Interviewer: The target is the Gnk2-homologous domain of Arabidopsis thaliana cysteine-rich repeat secretory protein 38: FENRFYLYNVKNVSDPSTFNSQTKALLTELTKKATTRDNQKLFATGEKNIGKNKLYGLVQCTRDLKSITCKACLNGIIGELPNCCDGKEGGRVVGGSCNFRYEIYPF

The starting minibinder is: MDFFNKKFTEEQIDELADELLDYFKDGPEGVVKFVNESGEKLELKQTIEKPVTKEDLKKFLRQVNKQKKQ

A model of the two together, with the target as the first chain:
Amino acid sequence: FENRFYLYNVKNVSDPSTFNSQTKALLTELTKKATTRDNQKLFATGEKNIGKNKLYGLVQCTRDLKSITCKACLNGIIGELPNCCDGKEGGRVVGGSCNFRYEIYPF
Amino acid sequence: MDFFNKKFTEEQIDELADELLDYFKDGPEGVVKFVNESGEKLELKQTIEKPVTKEDLKKFLRQVNKQKKQ
């Protein structure tokens, strides 16, 4: 495991199972967007409706990574959601080469 | 990236503290954790009664440095 930061809001969602699943789905989708094509930024944002709330997501890699390495890095930290911020309304995992963030507000 | 494997410089601590403070500005309560390669954790929590300052974050990041071997 690499050194990493977890950041999260302490407020819990009412349906953690659904919210966690939808958060993973959004971040996985954004990982594909960030790593499709010869994208110089290795960066994507997006949003998704979840019930009455809207989920906002961001994924990003350092520019020294190739797309395949960026995808591996992001998929790795997305797998850390249960350890970071299970059922939290917002969270972020920052690794050395990639990070993601999600919130229920635009940021 | 050597950034997370080596000790942060004071310049890096200043920049990181600004980034972390930005995360706390929109939420009344939140947590930052550092997790090392062995799974050991350091944590700093903001509450409504005890908001986190930039200096709190810099102290936290200096403690993170002490948990690194380098």
């Amino acid at each position: 495991f690499e050194n990493r930061f977890y950041l999260y809001n302490v407020k819990n969602v009412s349906d953690p199972s659904t919210f966690n699943s939808q958060t993973k789905a959004l971040l996985t989708e954004l990982t594909k967007k960030a790593t499709t094509r010869d994208n110089q930024k290795l960066f994507a944002t997006g949003e998704k409706n979840i019930g009455k709330n809207k989920l906002y997501g961001l994924v990003q890699c350092t520019r020294d990574l190739k797309s395949i390495t960026c995808k591996a890095c992001l998929n790795g930290i997305i797998g850390e959601l249960p350890n970071c911020c299970d059922g939290k309304e917002g969270g972020r995992v920052v690794g050395g080469s990639c990070n993601f963030r999600y919130e229920i507000y635009p940021f | 990236m050597d950034f997370f494997n080596k000790k942060f410089t004071e310049e890096q601590i200043d920049e990181l503290a600004d980034e972390l403070l930005d995360y706390f500005k929109d939420g009344p309560e939140g947590v930052v954790k550092f997790v090392n390669e062995s799974g050991e954790k350091l944590e700093l929590k903001q509450t409504i009664e005890k908001p986190v300052t930039k200096e709190d974050l810099k102290k936290f990041l200096r403690q993170v440095n002490k948990q690194k071997k380098q």

Designer: All structures and outcomes here are computed predictions, untested by experiment.

Interviewer: The first candidate is Y23F. Binder Tyr23, in the first helix, touches target Leu7 and Arg101 and hydrogen-bonds to Glu103. True or false: the edit boosts affinity.

Designer: False; predicted affinity stays level. Phe23 meets target Leu7 and Tyr8 but lacks the hydroxyl for the Glu103 bond, which seems dispensable here. The starting design remains our template, the best so far.

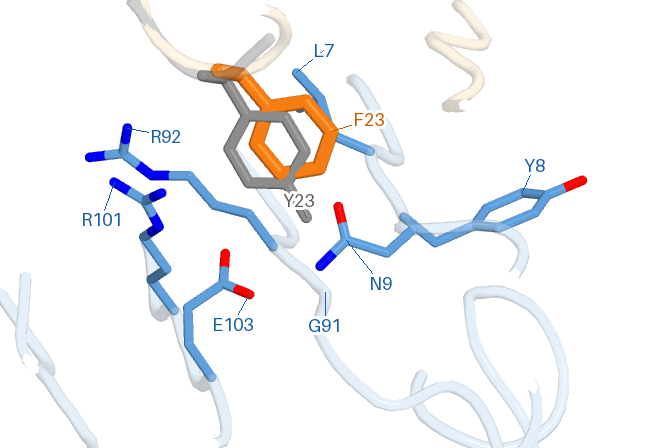
Y23F, old side chain in gray and new in orange, with target residues including Leu7, Tyr8 and Glu103 in blue. Each close-up shows one of several predicted models, with close polar atoms joined by dashes; some don't hold up in repeat predictions, and the text doesn't count them.

Interviewer: D2F+Y23F repeats that edit and also replaces binder Asp2, a loop residue with no lasting target contact. Is binding diminished?

Designer: No, it is predicted to be enhanced, and this becomes the template. Phe23 now nestles against target Leu7, Tyr8, Gly91, Arg92 and Arg101. Binder Leu16 and Leu20 reach target Phe5, and binder Asp22 forms a salt bridge with target Arg101. Since Y23F alone is neutral, the gain seems to need Phe2, though it has no steady contact to explain why.

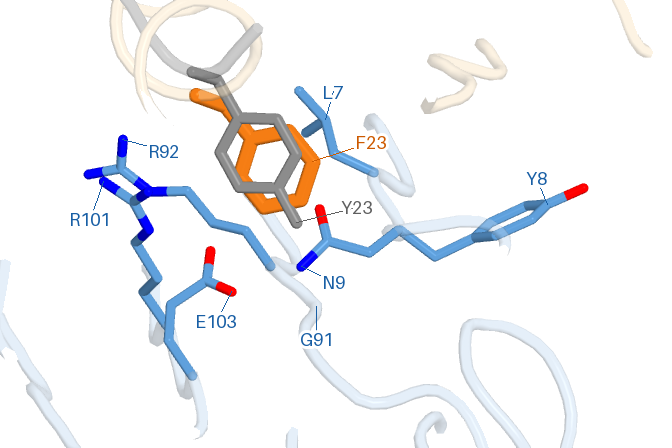
Y23F within D2F+Y23F, with target Leu7, Tyr8, Gly91, Arg92 and Arg101.

Interviewer: Binder Glu19, in the same helix, only grazes target Arg92. Does the binder attach better after E19D?

Designer: Yes, it is modelled to attach better, so the edit is kept. Asp19 makes a salt bridge and a backbone hydrogen bond with target Arg92. The shorter side chain probably places the same negative charge more suitably.

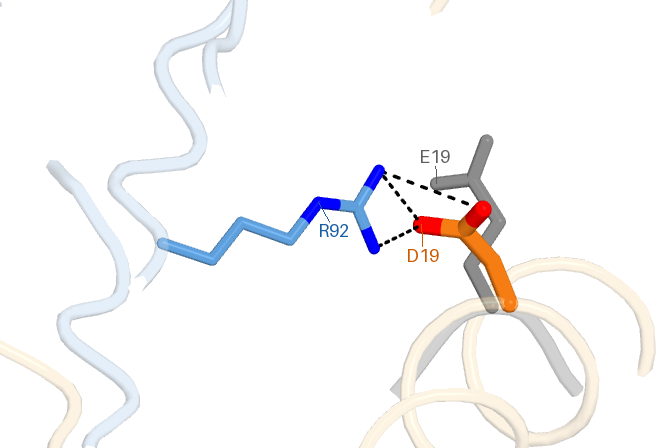
E19D beside target Arg92.

Interviewer: Binder Met1 rests against target Asp64, while Gly30, on the binder's strand, skims target Tyr8, Asn9 and Val10. Would M1L+G30Y hurt binding?

Designer: Yes, it's predicted to hurt badly. Tyr30 contacts target Tyr8 and Asn9 and hydrogen-bonds to Glu103 and Tyr105, but Leu1 hardly reaches the target, and binder Phe4 loses packing against target Asn3, Arg4 and Gly95. That loss may outweigh the new bonds, and either edit could be responsible.

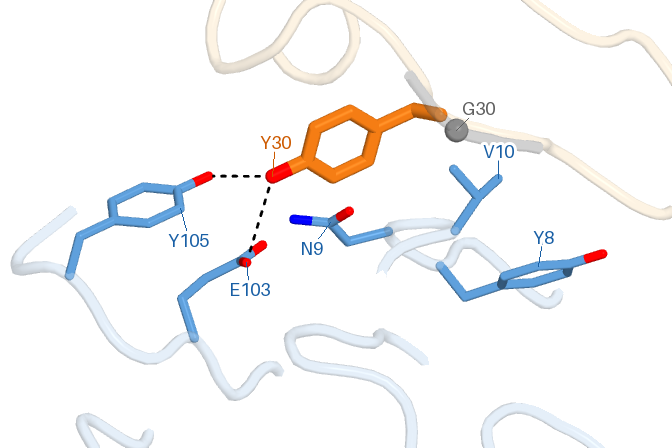
G30Y with target Tyr8, Asn9, Val10, Glu103 and Tyr105.

Interviewer: Phe8, in a binder loop, leans on target Phe5. Does F8L make a better binder?

Designer: No, a worse one by prediction. Leu8 has no stable target contact, and binder Phe4 loses target Arg4. Leucine may be too short to replace the contact between the rings.

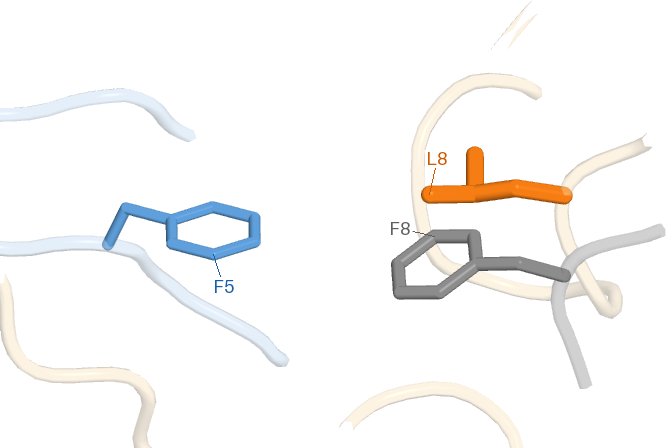
F8L near target Phe5.

Interviewer: F8Y+V32A alters that same ring plus binder Val32, a strand residue lying against target Leu7. What is the net effect?

Designer: A net loss in computed binding. Both new residues keep their partners, yet binder Phe4 again loses target Arg4. The added hydroxyl may fit poorly, or alanine may cover target Leu7 less well; this candidate cannot separate the two.

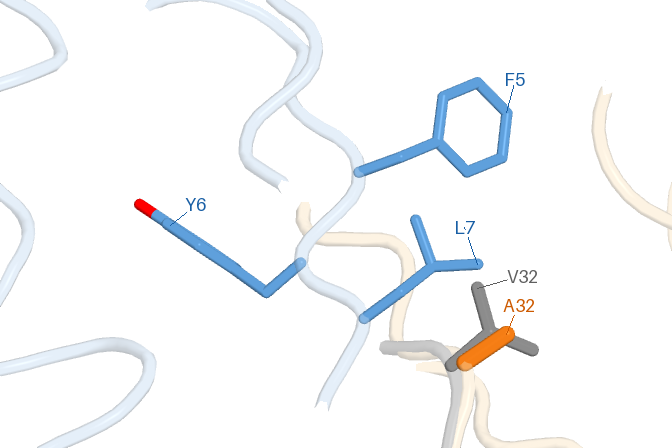
V32A with target Phe5, Tyr6 and Leu7.

Interviewer: Binder Asp26 sits in a loop against target Tyr105. True or false: D26E raises affinity.

Designer: False; expected affinity is about the same, and the template stands. Glu26 still touches target Tyr105, so this loop apparently accepts either length of acid.

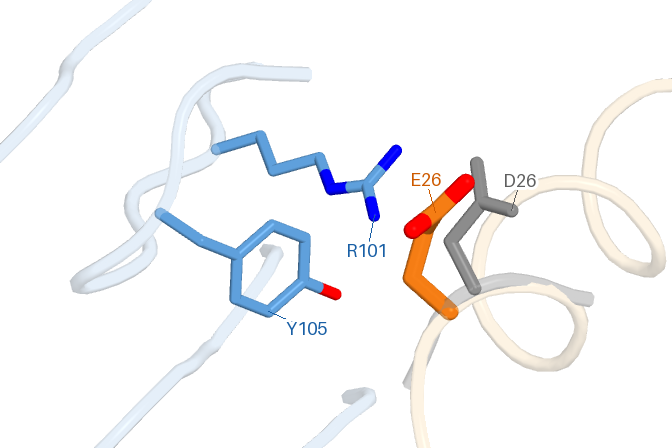
D26E with target Arg101 and Tyr105.

Interviewer: F24L+G30M changes the binder's helical Phe24, which brushes target Leu7, and Gly30, close to target Tyr8 through Val10. Is binding diminished?

Designer: Yes, the prediction has it diminished. Leu24 makes no lasting contact, and Met30 meets target Asn9. Binder Asp19 loses its backbone bond with target Arg92, and binder Asp22 its bridge to target Arg101. The helix may shift, through either edit or both.

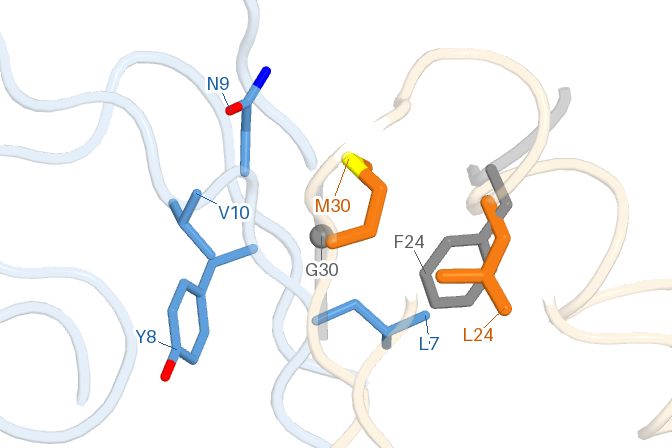
G30M and F24L with target Leu7, Tyr8, Asn9 and Val10.

Interviewer: The binder's loop residue Glu29 and strand residue Lys33 bond backbone to backbone with target Val10 and Tyr6, respectively. Does E29D+K33M attach better?

Designer: No, it is predicted to attach about as before. Both bonds persist, while Met33 adds contact with target Tyr6 and binder Pro28 with target Tyr105. Main-chain bonds need no particular side chain, which may explain the tolerance.

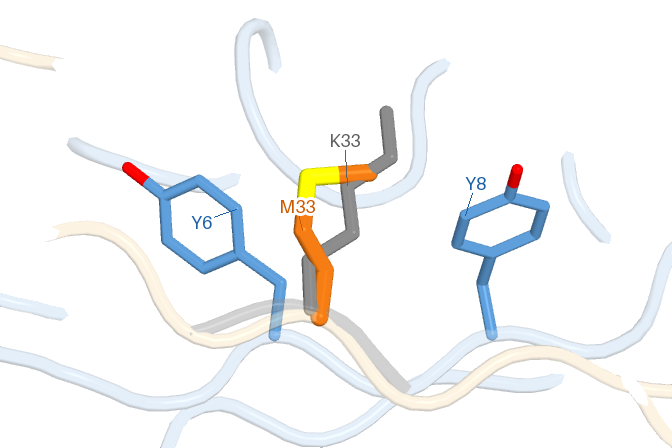
K33M within E29D+K33M, with target Tyr6 and Tyr8.

Interviewer: F23Y restores the binder's original tyrosine where Phe23 lies among target Leu7, Tyr8, Gly91, Arg92 and Arg101. Would that hurt?

Designer: Yes, it's predicted to hurt a great deal. Tyr23 regains the bond to target Glu103, but binder Asp19 loses its bridge and bond with target Arg92, and binder Leu20 leaves target Phe5. The two rings are interchangeable in the starting design, so the hydroxyl probably conflicts with how the helix sits in this template.

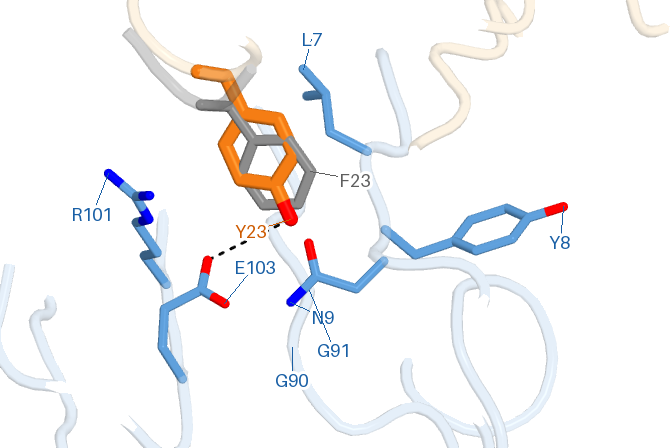
F23Y with target Leu7, Tyr8, Gly91, Arg101 and Glu103.

Interviewer: Binder Lys33 holds target Tyr6 through the backbone only. Does K33M alone make a better binder?

Designer: No, modelled binding is no different, so Lys33 stays. Met33 keeps the bond and lies against target Tyr6, but the extra nonpolar contact seems to add little.

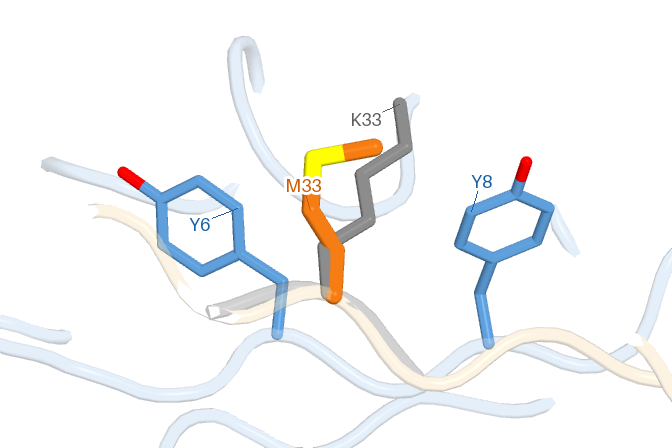
K33M alone, with target Tyr6 and Tyr8.

Interviewer: Binder Glu37, in the loop after the strand, has a backbone hydrogen bond with target Asn3. What is the net effect of E37T?

Designer: No net effect is predicted. Thr37 retains the bond and also touches target Phe1 and Glu2, perhaps too near the chain's end to offer much grip.

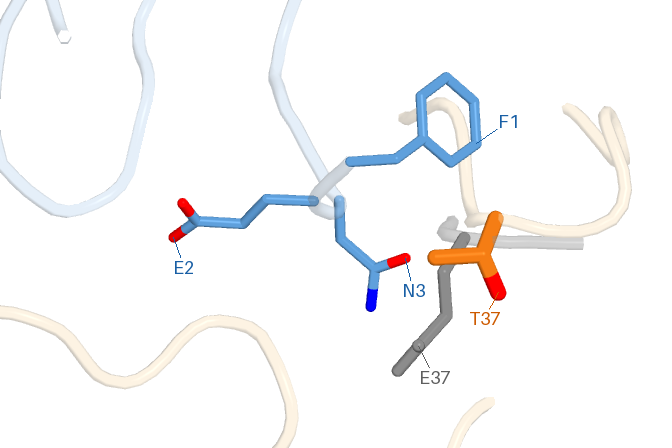
E37T with target Phe1, Glu2 and Asn3.

Interviewer: Leu20, in the binder's first helix, presses against target Phe5 and Leu7. True or false: L20M boosts affinity.

Designer: False; predicted affinity goes down. Met20 keeps those partners, but binder Asp19 loses its backbone bond with target Arg92. Branched leucine may seat the helix more firmly than flexible methionine.

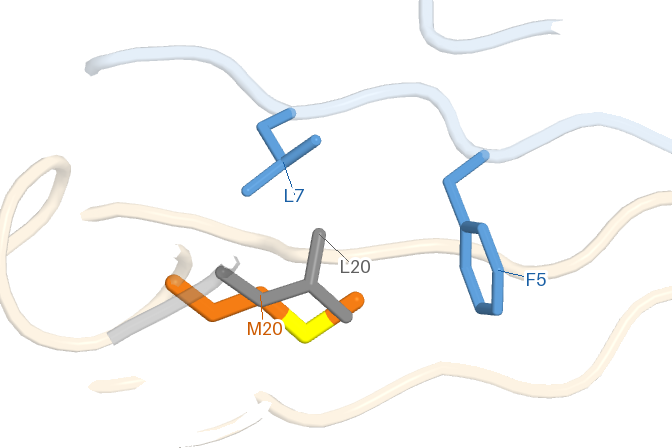
L20M with target Phe5 and Leu7.

Interviewer: Lys68, in the binder's tail, has no consistent contact with the target. Is binding diminished by K68L?

Designer: No, computed binding is enhanced, and Leu68 joins the template. It only brushes target Asn3, so the contacts don't explain the gain.

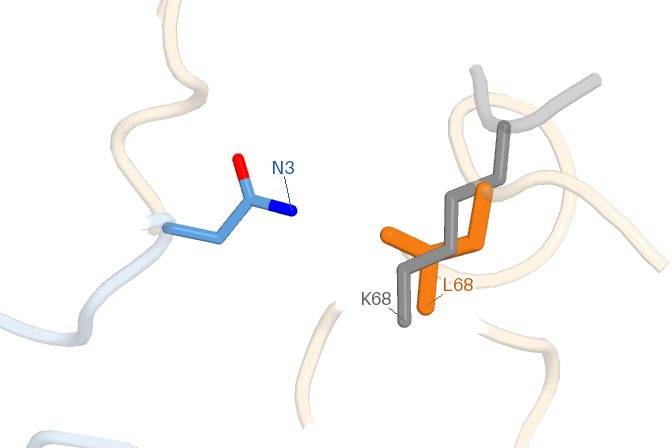
K68L near target Asn3.

Interviewer: In this template, binder Met1 lightly touches target Thr62, Asp64 and Gly96. Does the binder attach better after M1Q?

Designer: No, about as before in the prediction. Gln1 gains a backbone hydrogen bond with target Asp64, which at a chain end may merely replace a bond to water.

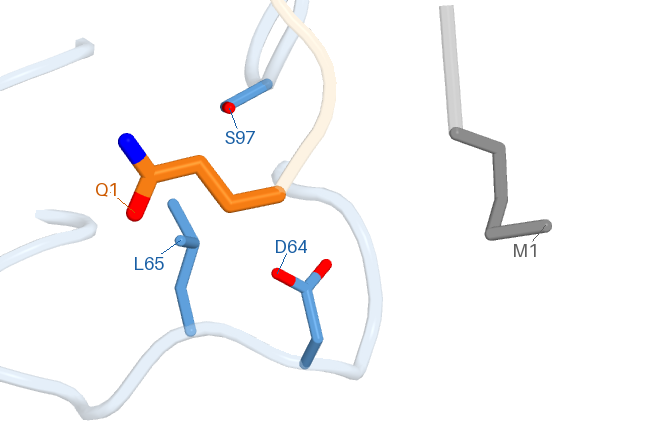
M1Q, with the old binder overlaid on the new pose, beside target Asp64, Leu65 and Ser97.

Interviewer: Binder Glu37 now touches target Glu2 as well as bonding with Asn3. Would reversing its charge with E37K hurt?

Designer: No, no real effect is expected, and Glu37 stays. Lys37 trades those contacts for one with target Phe1. With acid, threonine and base faring alike, the position looks permissive.

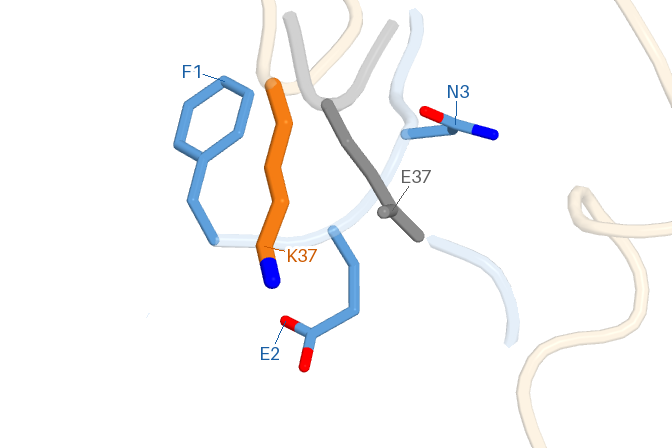
E37K with target Phe1, Glu2 and Asn3.

Interviewer: Binder Glu29 lies against target Val10, and their backbones are hydrogen-bonded. Does E29W make a better binder?

Designer: No, the prediction is a far worse one. Trp29 keeps both interactions, and binder Phe23 and Val35 even gain contact with target Asn9 and Arg4, respectively, so the contacts leave this unexplained. As aspartate is tolerated alongside K33M, added bulk or lost charge may be the cause.

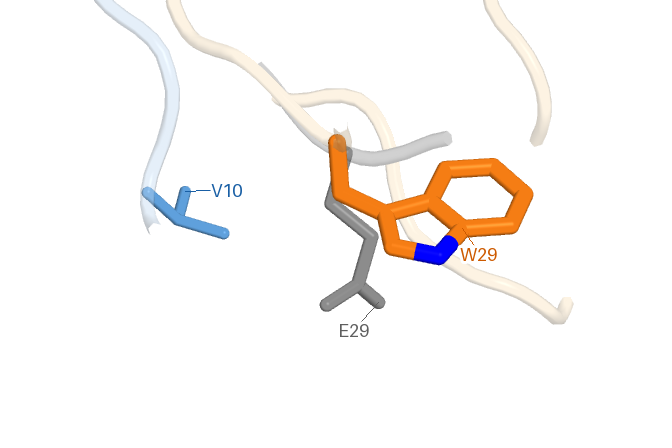
E29W beside target Val10.

Interviewer: Binder Phe4, in a loop, is cradled by target Asn3 through Phe5 and Val94 through Gly96, with a backbone bond to Asn3. Phe34, on the binder's strand, touches target Asn3 and Phe5. What is the net effect of F4R+F34L?

Designer: A net loss in predicted binding. Arg4 finds no steady partner, Leu34 makes only glancing contact, and binder Leu16 and Leu20 leave target Phe5. Charged arginine probably suits the ring's niche poorly, though the smaller Leu34 may share the blame.

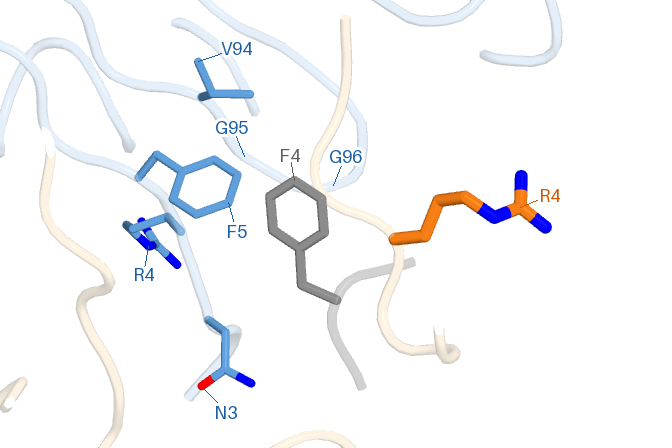
F4R with target Asn3, Arg4, Phe5, Val94, Gly95 and Gly96.

Interviewer: Which design comes out best overall?

Designer: The one carrying D2F+E19D+Y23F+K68L. It is predicted to bind far better than the start, with a confidently modelled interface. Its sequence is: MFFFNKKFTEEQIDELADDLLDFFKDGPEGVVKFVNESGEKLELKQTIEKPVTKEDLKKFLRQVNKQLKQ

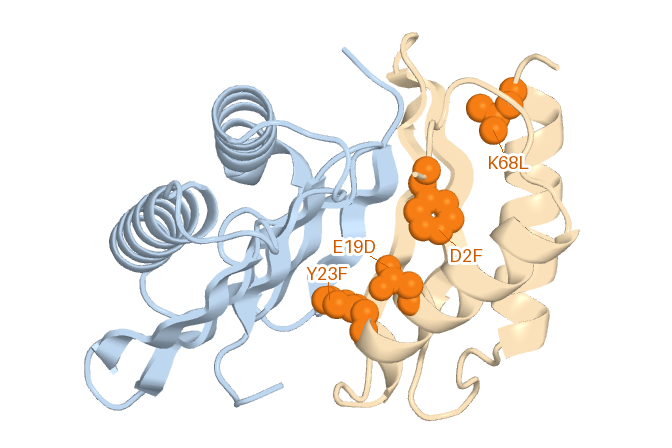
The final complex, target in pale blue and binder in pale orange, with side chains that differ from the start as orange spheres.

Interviewer: What does this target want from a binder?

Designer: The predictions favor backbone pairing along the target's strand, with binder residues 29, 31, 33 and 35 bonding to target Val10, Tyr8, Tyr6 and Arg4. Beside it, they favor nonpolar cover for target Phe5 and Leu7, supplied by binder Phe4, Leu16, Leu20, Phe23, Val32, Phe34, Phe60 and Leu61. Short acids, binder Asp19 and Asp22, complement target Arg92 and Arg101. Binder Phe2 and Leu68 are favored too, for unclear reasons, while positions 26, 33 and 37 tolerate the edits tried.

In the binder, the predictions argue against tyrosine at 23 in the improved helix, methionine at 20, leucine at 8 and tryptophan at 29. Bulk at 30 and arginine at 4 also look unfavorable, though they appear only in paired edits. Preserving the nonpolar cover and the neighboring salt bridges seems to matter more than adding contacts at the rim.